Side chains at the interface of a minibinder and a Parasutterella transcriptional regulator

The surface that the binder covers is a largely helical patch on a transcriptional regulator from Parasutterella, whose sequence here may be just one domain of the protein. One side of the patch offers isoleucines and glutamates. The other offers a tryptophan, methionines and leucines, interspersed with arginines.

The target sequence is: MRNIKTKRYVKIAMKLKHYFEKHPEISQKHLAEQLGVTPEFVSMLVTGKRTGSIEKCILIEELTNGEVTVEDLRPQNSWNKMRNNLLRRMINQ

The starting binder, a helical protein of 85 residues, is: MKALKAVRALREVVEEEGLPPSDVLVVLHLIKRQLAKNGALSEEDARLFELAESIVRRHIREGRPSGLDAVDEVIEKLEEIEAAQ

Predicted structure:
Amino acid sequence: MRNIKTKRYVKIAMKLKHYFEKHPEISQKHLAEQLGVTPEFVSMLVTGKRTGSIEKCILIEELTNGEVTVEDLRPQNSWNKMRNNLLRRMINQ
Amino acid sequence: MKALKAVRALREVVEEEGLPPSDVLVVLHLIKRQLAKNGALSEEDARLFELAESIVRRHIREGRPSGLDAVDEVIEKLEEIEAAQ
Repeated sequence: MRNIKTKRYVKIAMKLKHYFEKHPEISQKHLAEQLGVTPEFVSMLVTGKRTGSIEKCILIEELTNGEVTVEDLRPQNSWNKMRNNLLRRMINQ
Repeated sequence: MKALKAVRALREVVEEEGLPPSDVLVVLHLIKRQLAKNGALSEEDARLFELAESIVRRHIREGRPSGLDAVDEVIEKLEEIEAAQ
């Protein structure tokens, strides 16, 4: 990955786009209905033009059985570090 | 009670960084998911994480800005449950 900023948006689009390609029986309209949003909103998620709310991203992860994760939809460099730090603190209690 | 341990640990970060409830929700989700992946999430633990998440979601729906307030409510509820056992 030689251009991280540009690839970040492409990576988000690829995961959800790949999900629909892998599951042709599932339409963007159907996912939009399950999320309570417009089909246009899902199209923007697929193309990387928008990010969803945290709650929508978690719901997408659940609806896709983990194939598209919260991290795929809202990449933040610190999520994994914070998770790991907190797991360590739990063990040390 | 792993949910209580997680929220207590999270409280420290939330207070230090002033995190909103939406960040609290993400981190709780990620911890729960990792514990499940590791085979370390009992059904009771899963229900308690879901309860914690439901409380945080209410703060989000109500537009409350403070993740610390959400975490403190979760801790109070989970401590009540622990004491009743």

Every structure here is computed, and every binding outcome is a prediction from those models rather than a measurement.

At the start, the binder's first helix lies along target Met82, Leu86, Arg89 and Met90. Its second helix reaches target Ile54, Ile58, Glu61, Glu71, Trp79 and Arg83, and its third meets target Glu55. Each design is made from the best so far, the incumbent, and compared with it. Substitutions always refer to the binder.

The outcome of A6L, L10K and R57D together is a large predicted loss of binding. In the incumbent's first helix, Ala6 rests against target Met90 and Leu10 against target Leu86, while Arg57 in the third helix forms a salt bridge with target Glu55. The variant cannot be placed reliably, so its contacts are unknown. Crowding at position 6 or an aspartate facing a glutamate could be responsible, but this design cannot separate the causes.

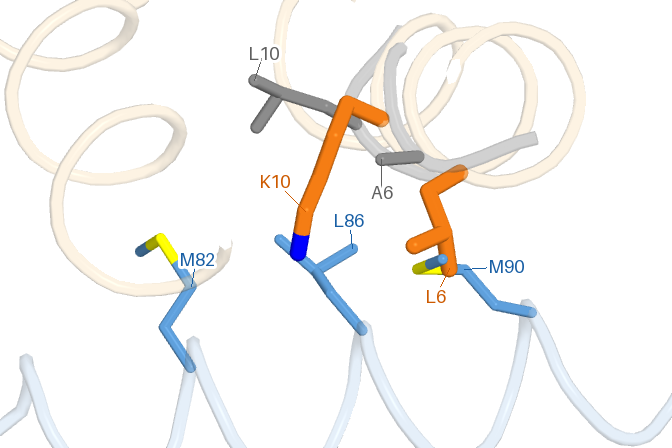
L10K and A6L near target Met82, Leu86 and Met90, with the variant laid onto the earlier pose, old side chains in gray, new ones in orange and target residues in blue. These views use one predicted model apiece and draw its polar contacts as dashes; the text counts only contacts that most of the models share.

For the R33Y variant, the predicted strength of binding shrinks sharply. Arg33, in the binder's second helix, forms salt bridges with target Glu61 and Glu71, although it also lies near the like charge of target Arg83. With tyrosine, the model finds no trustworthy arrangement. A rigid, neutral ring presumably cannot replace a flexible cation between these carboxylates.

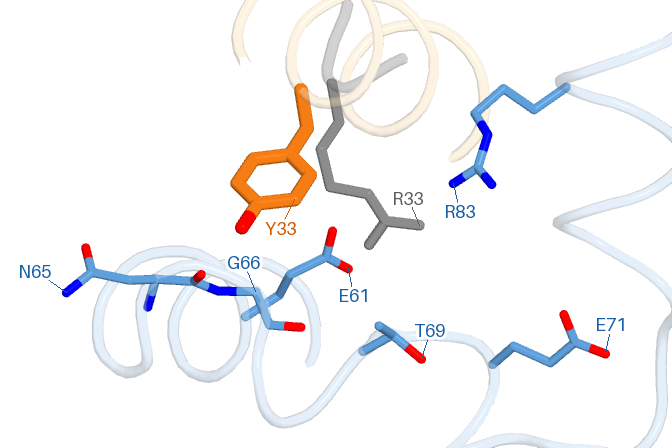
R33Y with target Glu61, Glu71 and Arg83.

The modeled complex suggests that L10K alone does not change binding relative to the incumbent. Lysine keeps the leucine's contact with target Leu86 and adds a hydrogen bond to that residue's backbone, while binder Lys5 and Ala9 lose contacts. Lysine's long hydrocarbon stem can plausibly stand in for leucine. The earlier loss therefore probably involves A6L or R57D.

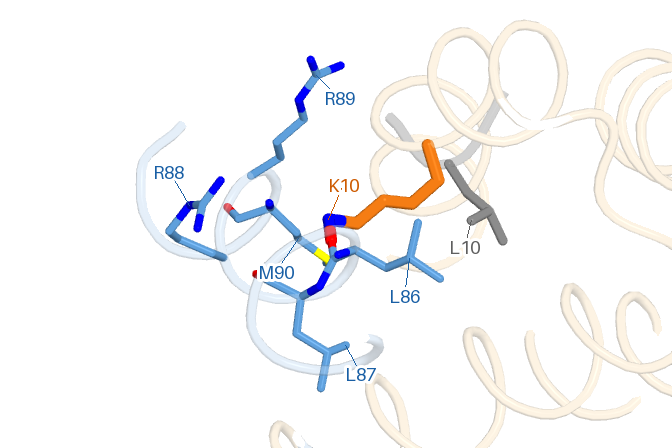
L10K near target Leu86, Arg89 and Met90, with the old binder laid onto the new pose.

Here K5S, E12D and R33Q together lower predicted binding greatly. In the incumbent, Lys5 touches target Met90 and Gln93, Glu12 pairs with target Arg89, and Arg33 bridges the glutamates. All three side chains become shorter, and glutamine carries no charge. With no dependable model of the variant complex, weakened charge pairing is only a possible explanation.

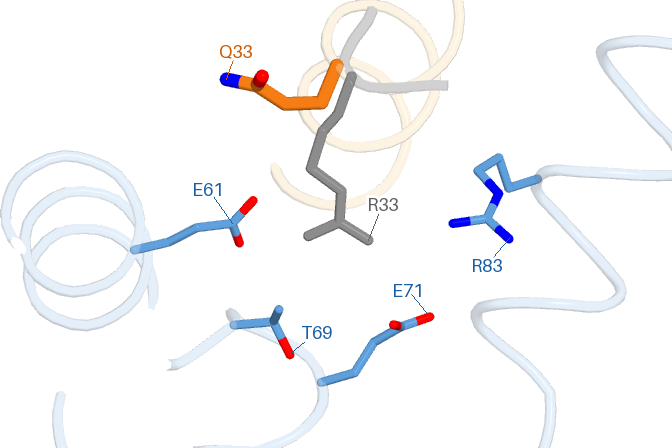
R33Q with target Glu61, Glu71 and Arg83.

When I31M is assessed, the variant is predicted to bind about as strongly as the incumbent. In the second helix, Ile31 touches target Leu86, and methionine extends that reach to target Arg83, Leu87 and Met90. Binder Ala9 and Val27 lose contacts, however, which may offset the addition. The starting design remains the incumbent.

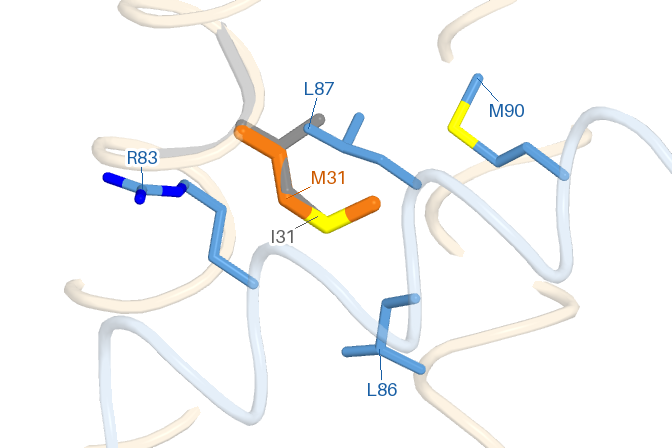
I31M among target Arg83, Leu86, Leu87 and Met90.

The outcome of E53K is a predicted gain in binding. Glu53, in the binder's third helix, has no lasting contact with the target, whereas lysine forms a salt bridge with target Glu62. Replacing a negative charge with a positive one beside this acidic surface likely helps, even though binder Glu50 now sits near Glu62 too. This design becomes the incumbent.

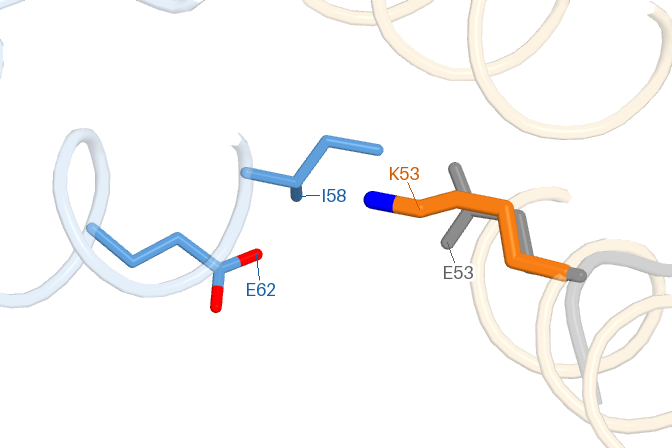
E53K with target Ile58 and Glu62.

For the V13M variant, the computed strength of binding grows. From the first helix, valine touches only target Met82, but methionine also reaches target Asn85, Leu86 and Arg89. The longer, flexible side chain seems to fill space along the target helix that valine leaves empty. Nearby, binder Glu16 gains a salt bridge with Arg89, while the second helix gives up some contacts. Met13 is carried forward with Lys53.

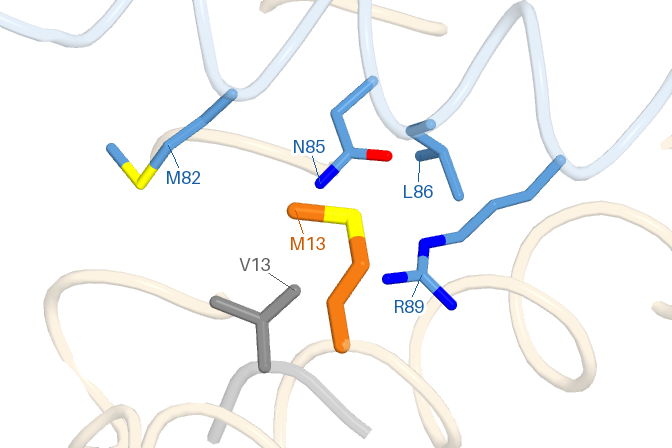
V13M against target Met82, Asn85, Leu86 and Arg89.

The modeled complex suggests that V26M, V27L and R57K together tighten binding. In the second helix, Met26 keeps valine's contacts with target Ile54 and Trp79 and adds target Val70. Leu27 stays against target Met82 but lets go of Leu86, and Lys57 touches target Glu55 as arginine does. Binder Lys5 loses its hold on target Met90 and Gln93. Better filling of the hydrophobic patch is a reasonable guess, but the credit belongs to the group, and all three enter the incumbent.

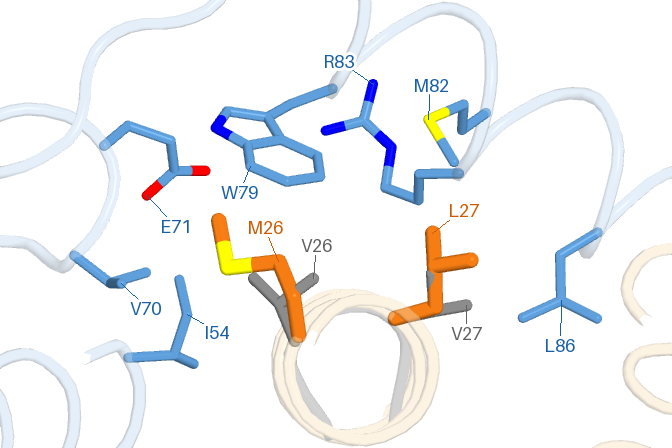
V26M and V27L with target Ile54, Val70, Trp79, Met82 and Leu86.

Here E17R, D23L and R33Q lower predicted binding. Binder Glu17 only brushes target Asn85, and arginine in its place brings a like charge near target Arg89. Leu23 settles against target Trp79, which aspartate merely grazes. Gln33 makes a hydrogen bond to target Glu61, but the salt bridges to Glu61 and Glu71 are gone. The electrostatic costs apparently outweigh the added hydrophobic contact.

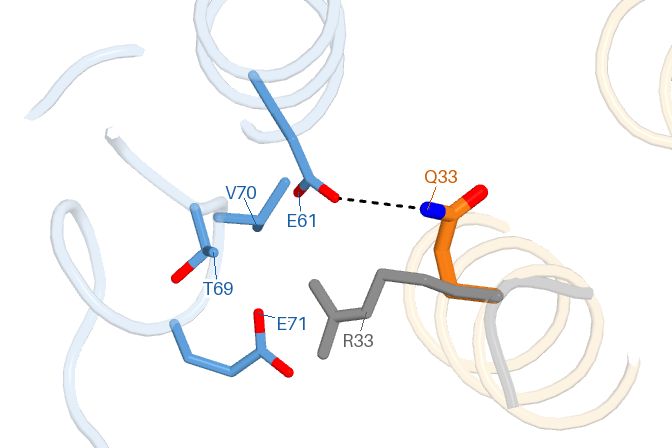
R33Q with target Glu61, Thr69, Val70 and Glu71.

Assessed against the target, the V71I variant is expected to bind as strongly as the incumbent. Binder position 71 lies in the fourth helix, and neither valine nor isoleucine makes steady contact with the target. A conservative change this far from the interface has little to act on, and it is not kept.

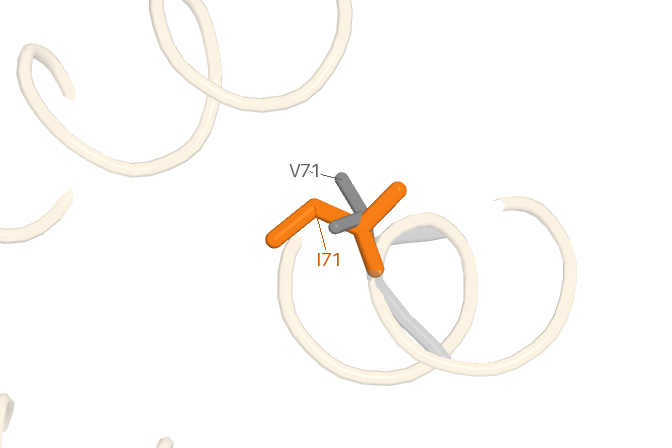
V71I, with no target residue close enough to be drawn.

The outcome of R8E is no real change in predicted binding, and the incumbent stays. Either side chain at this first-helix position just skims target Gln93, which may be why a charge reversal is tolerated. The salt bridge from binder Lys53 to target Glu62 also disappears, a caution against reading too much into any one modeled contact.

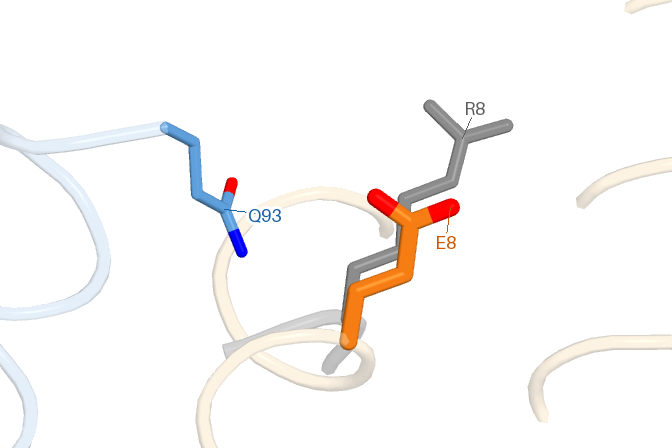
R8E near target Gln93.

For the L30H variant, the predicted strength of binding shrinks a great deal. Binder Leu30, in the second helix, lies against target Trp79 and Arg83, and histidine touches the same residues. A flat, polar ring is probably a poor substitute for an aliphatic side chain here. The change also seems to disturb the first helix, since binder Ala6 and Ala9 both lose target Met90.

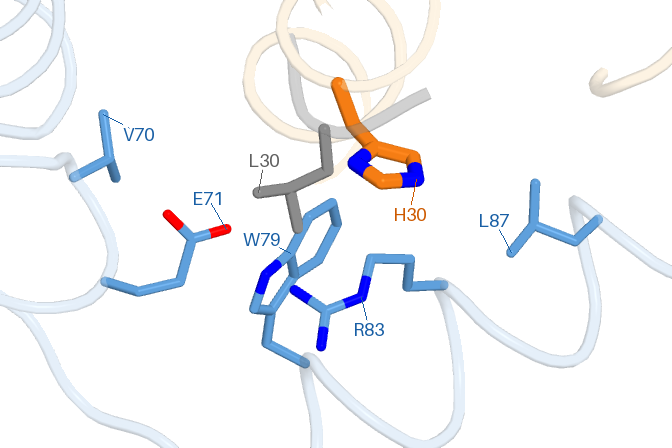
L30H with target Glu71, Trp79 and Arg83.

The modeled complex suggests that K2Q, K5E and R33G together loosen binding. Binder position 2 remains at the fringe of target Met90, and Glu5 gains a backbone hydrogen bond with target Gln93, which lysine only grazes. Glycine at 33 gives up the salt bridges to target Glu61 and Glu71 and tends to destabilize helices, making it the likeliest cause, though an unproven one.

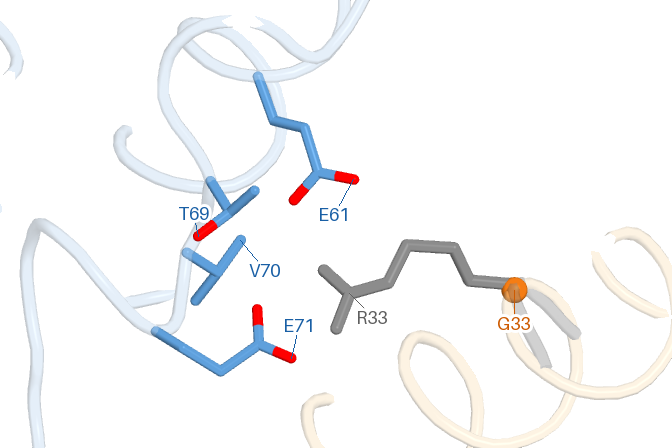
R33G with target Glu61, Thr69, Val70 and Glu71.

Here A6I lowers predicted binding. Alanine and isoleucine both touch target Met90, so the extra bulk finds no new partner. Some contacts appear elsewhere, but binder Leu30 loses target Trp79 and binder Gln34 loses target Arg83. The larger side chain may shift how the helices sit, which would also fit the loss in the design containing A6L.

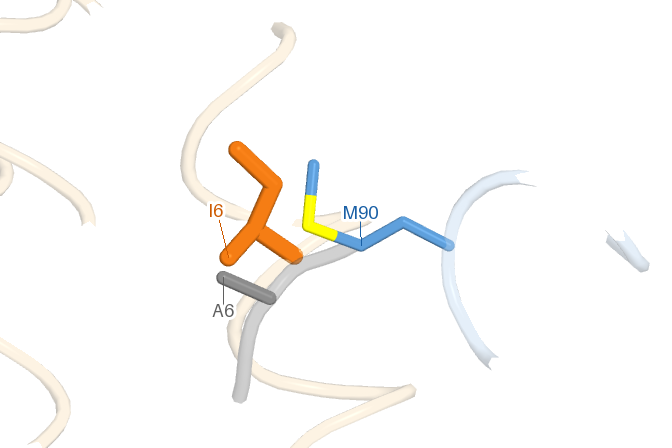
A6I beside target Met90.

When binding is computed for K5N, the variant matches the incumbent without replacing it. Lysine and asparagine are both at the margins of target Met90 and Gln93, so this position appears to contribute little. Binder Leu30 again loses target Trp79, this time without penalty, so that lost contact alone is unlikely to explain the A6I result.

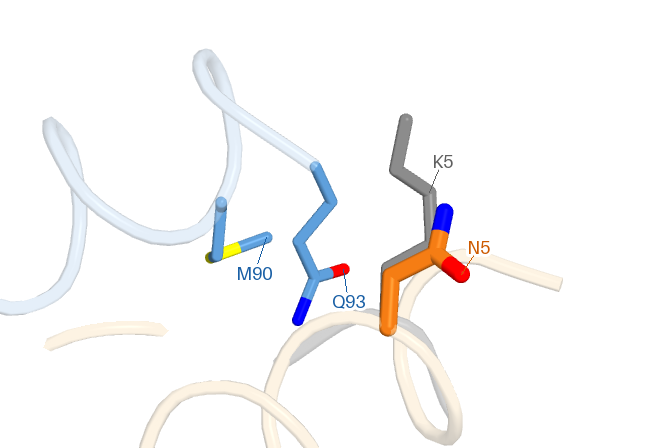
K5N near target Met90 and Gln93.

The outcome of K5R, M26V and R33K is a predicted loss of binding. Arg5 gains hydrogen bonds involving the backbone at target Met90 and Gln93. Val26 keeps target Ile54 and Trp79 but no longer reaches Val70, and Lys33 preserves the salt bridges to target Glu61 and Glu71. Binder Lys53 also loses target Glu62. The result is consistent with a useful role for Met26, but lysine may also be an imperfect stand-in for arginine.

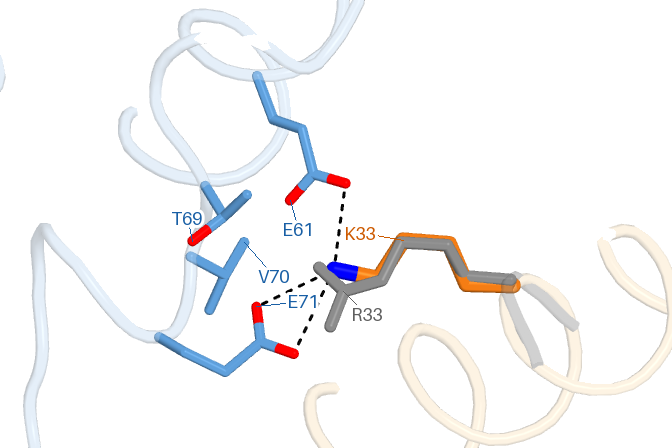
R33K with target Glu61, Thr69, Val70 and Glu71.

For the variant with K2M, L10M and R33H, predicted binding shrinks markedly. The binder's new methionines turn glancing contacts into firmer ones, Met2 with target Met90 and Met10 with target Leu86. His33, shorter than arginine and mostly neutral, loses the salt bridges and holds no steady contact. Added hydrophobic contact along the first helix does not seem to make up for this.

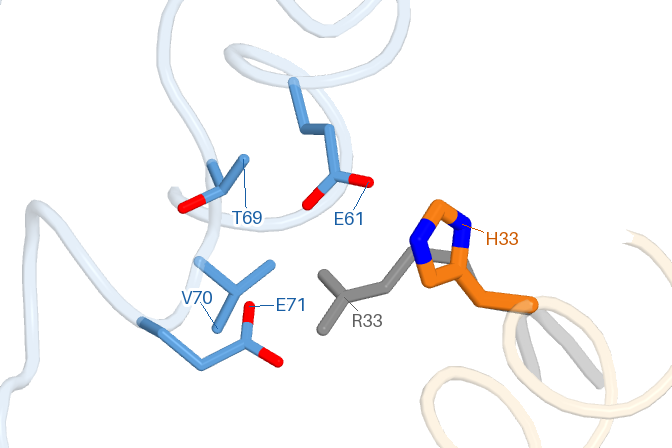
R33H with target Glu61, Thr69, Val70 and Glu71.

The modeled complex suggests that L30F loosens binding. Phenylalanine keeps leucine's contacts with target Trp79 and Arg83 and extends to target Glu71, while binder Gln34 loses Arg83 and binder Leu19 loses target Met82. Since this nonpolar ring also fares worse than leucine, though less badly than histidine, the site probably selects for shape as well as hydrophobicity.

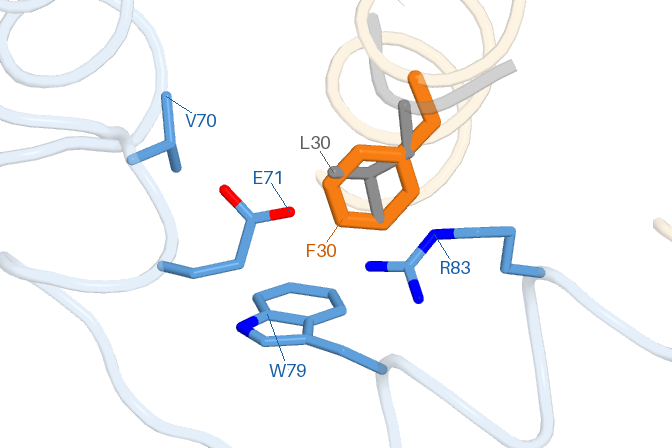
L30F with target Val70, Glu71, Trp79 and Arg83.

The best design overall carries V13M, V26M, V27L, E53K and R57K. It is predicted to bind far better than the starting design, and its interface is modeled with confidence.

Its sequence is: MKALKAVRALREMVEEEGLPPSDVLMLLHLIKRQLAKNGALSEEDARLFELAKSIVKRHIREGRPSGLDAVDEVIEKLEEIEAAQ

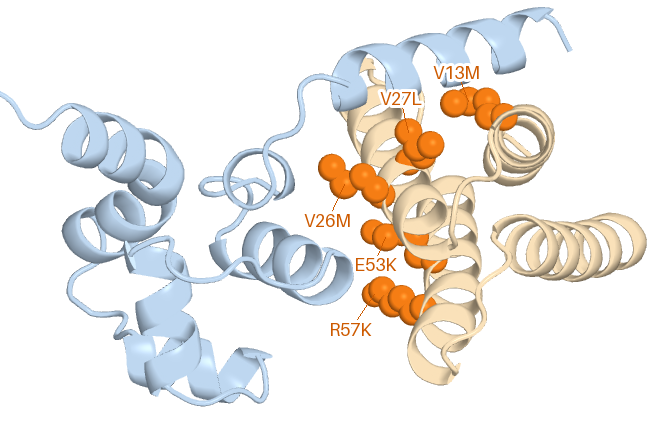
The whole final complex, with the target in pale blue, the binder in pale orange and side chains that differ from the start as orange spheres.

Taken together, the predictions favor a binder with a closely fitted hydrophobic center and complementary charges around it. They favor methionine at binder position 13, along target Met82, Asn85, Leu86 and Arg89, and leucine at 30, against target Trp79 and Arg83. Position 6 does best with a small alanine beside target Met90. Methionine at 26, reaching target Ile54, Val70 and Trp79, is favored as part of a set with Leu27 and Lys57.

Toward the target's acidic side, the predictions favor positive charge: arginine at 33 for target Glu61 and Glu71, and lysine at 53 for target Glu62. In the final model, binder Arg61 also pairs with target Glu55, while binder Glu12 and Glu16 meet target Arg89. Binder positions 5, 8, 10, 31 and 71 tolerate the single substitutions tried. The predictions argue against bulk at 6, rings at 30 and replacing Arg33, as every design that alters it fares worse, although only tyrosine is tested alone.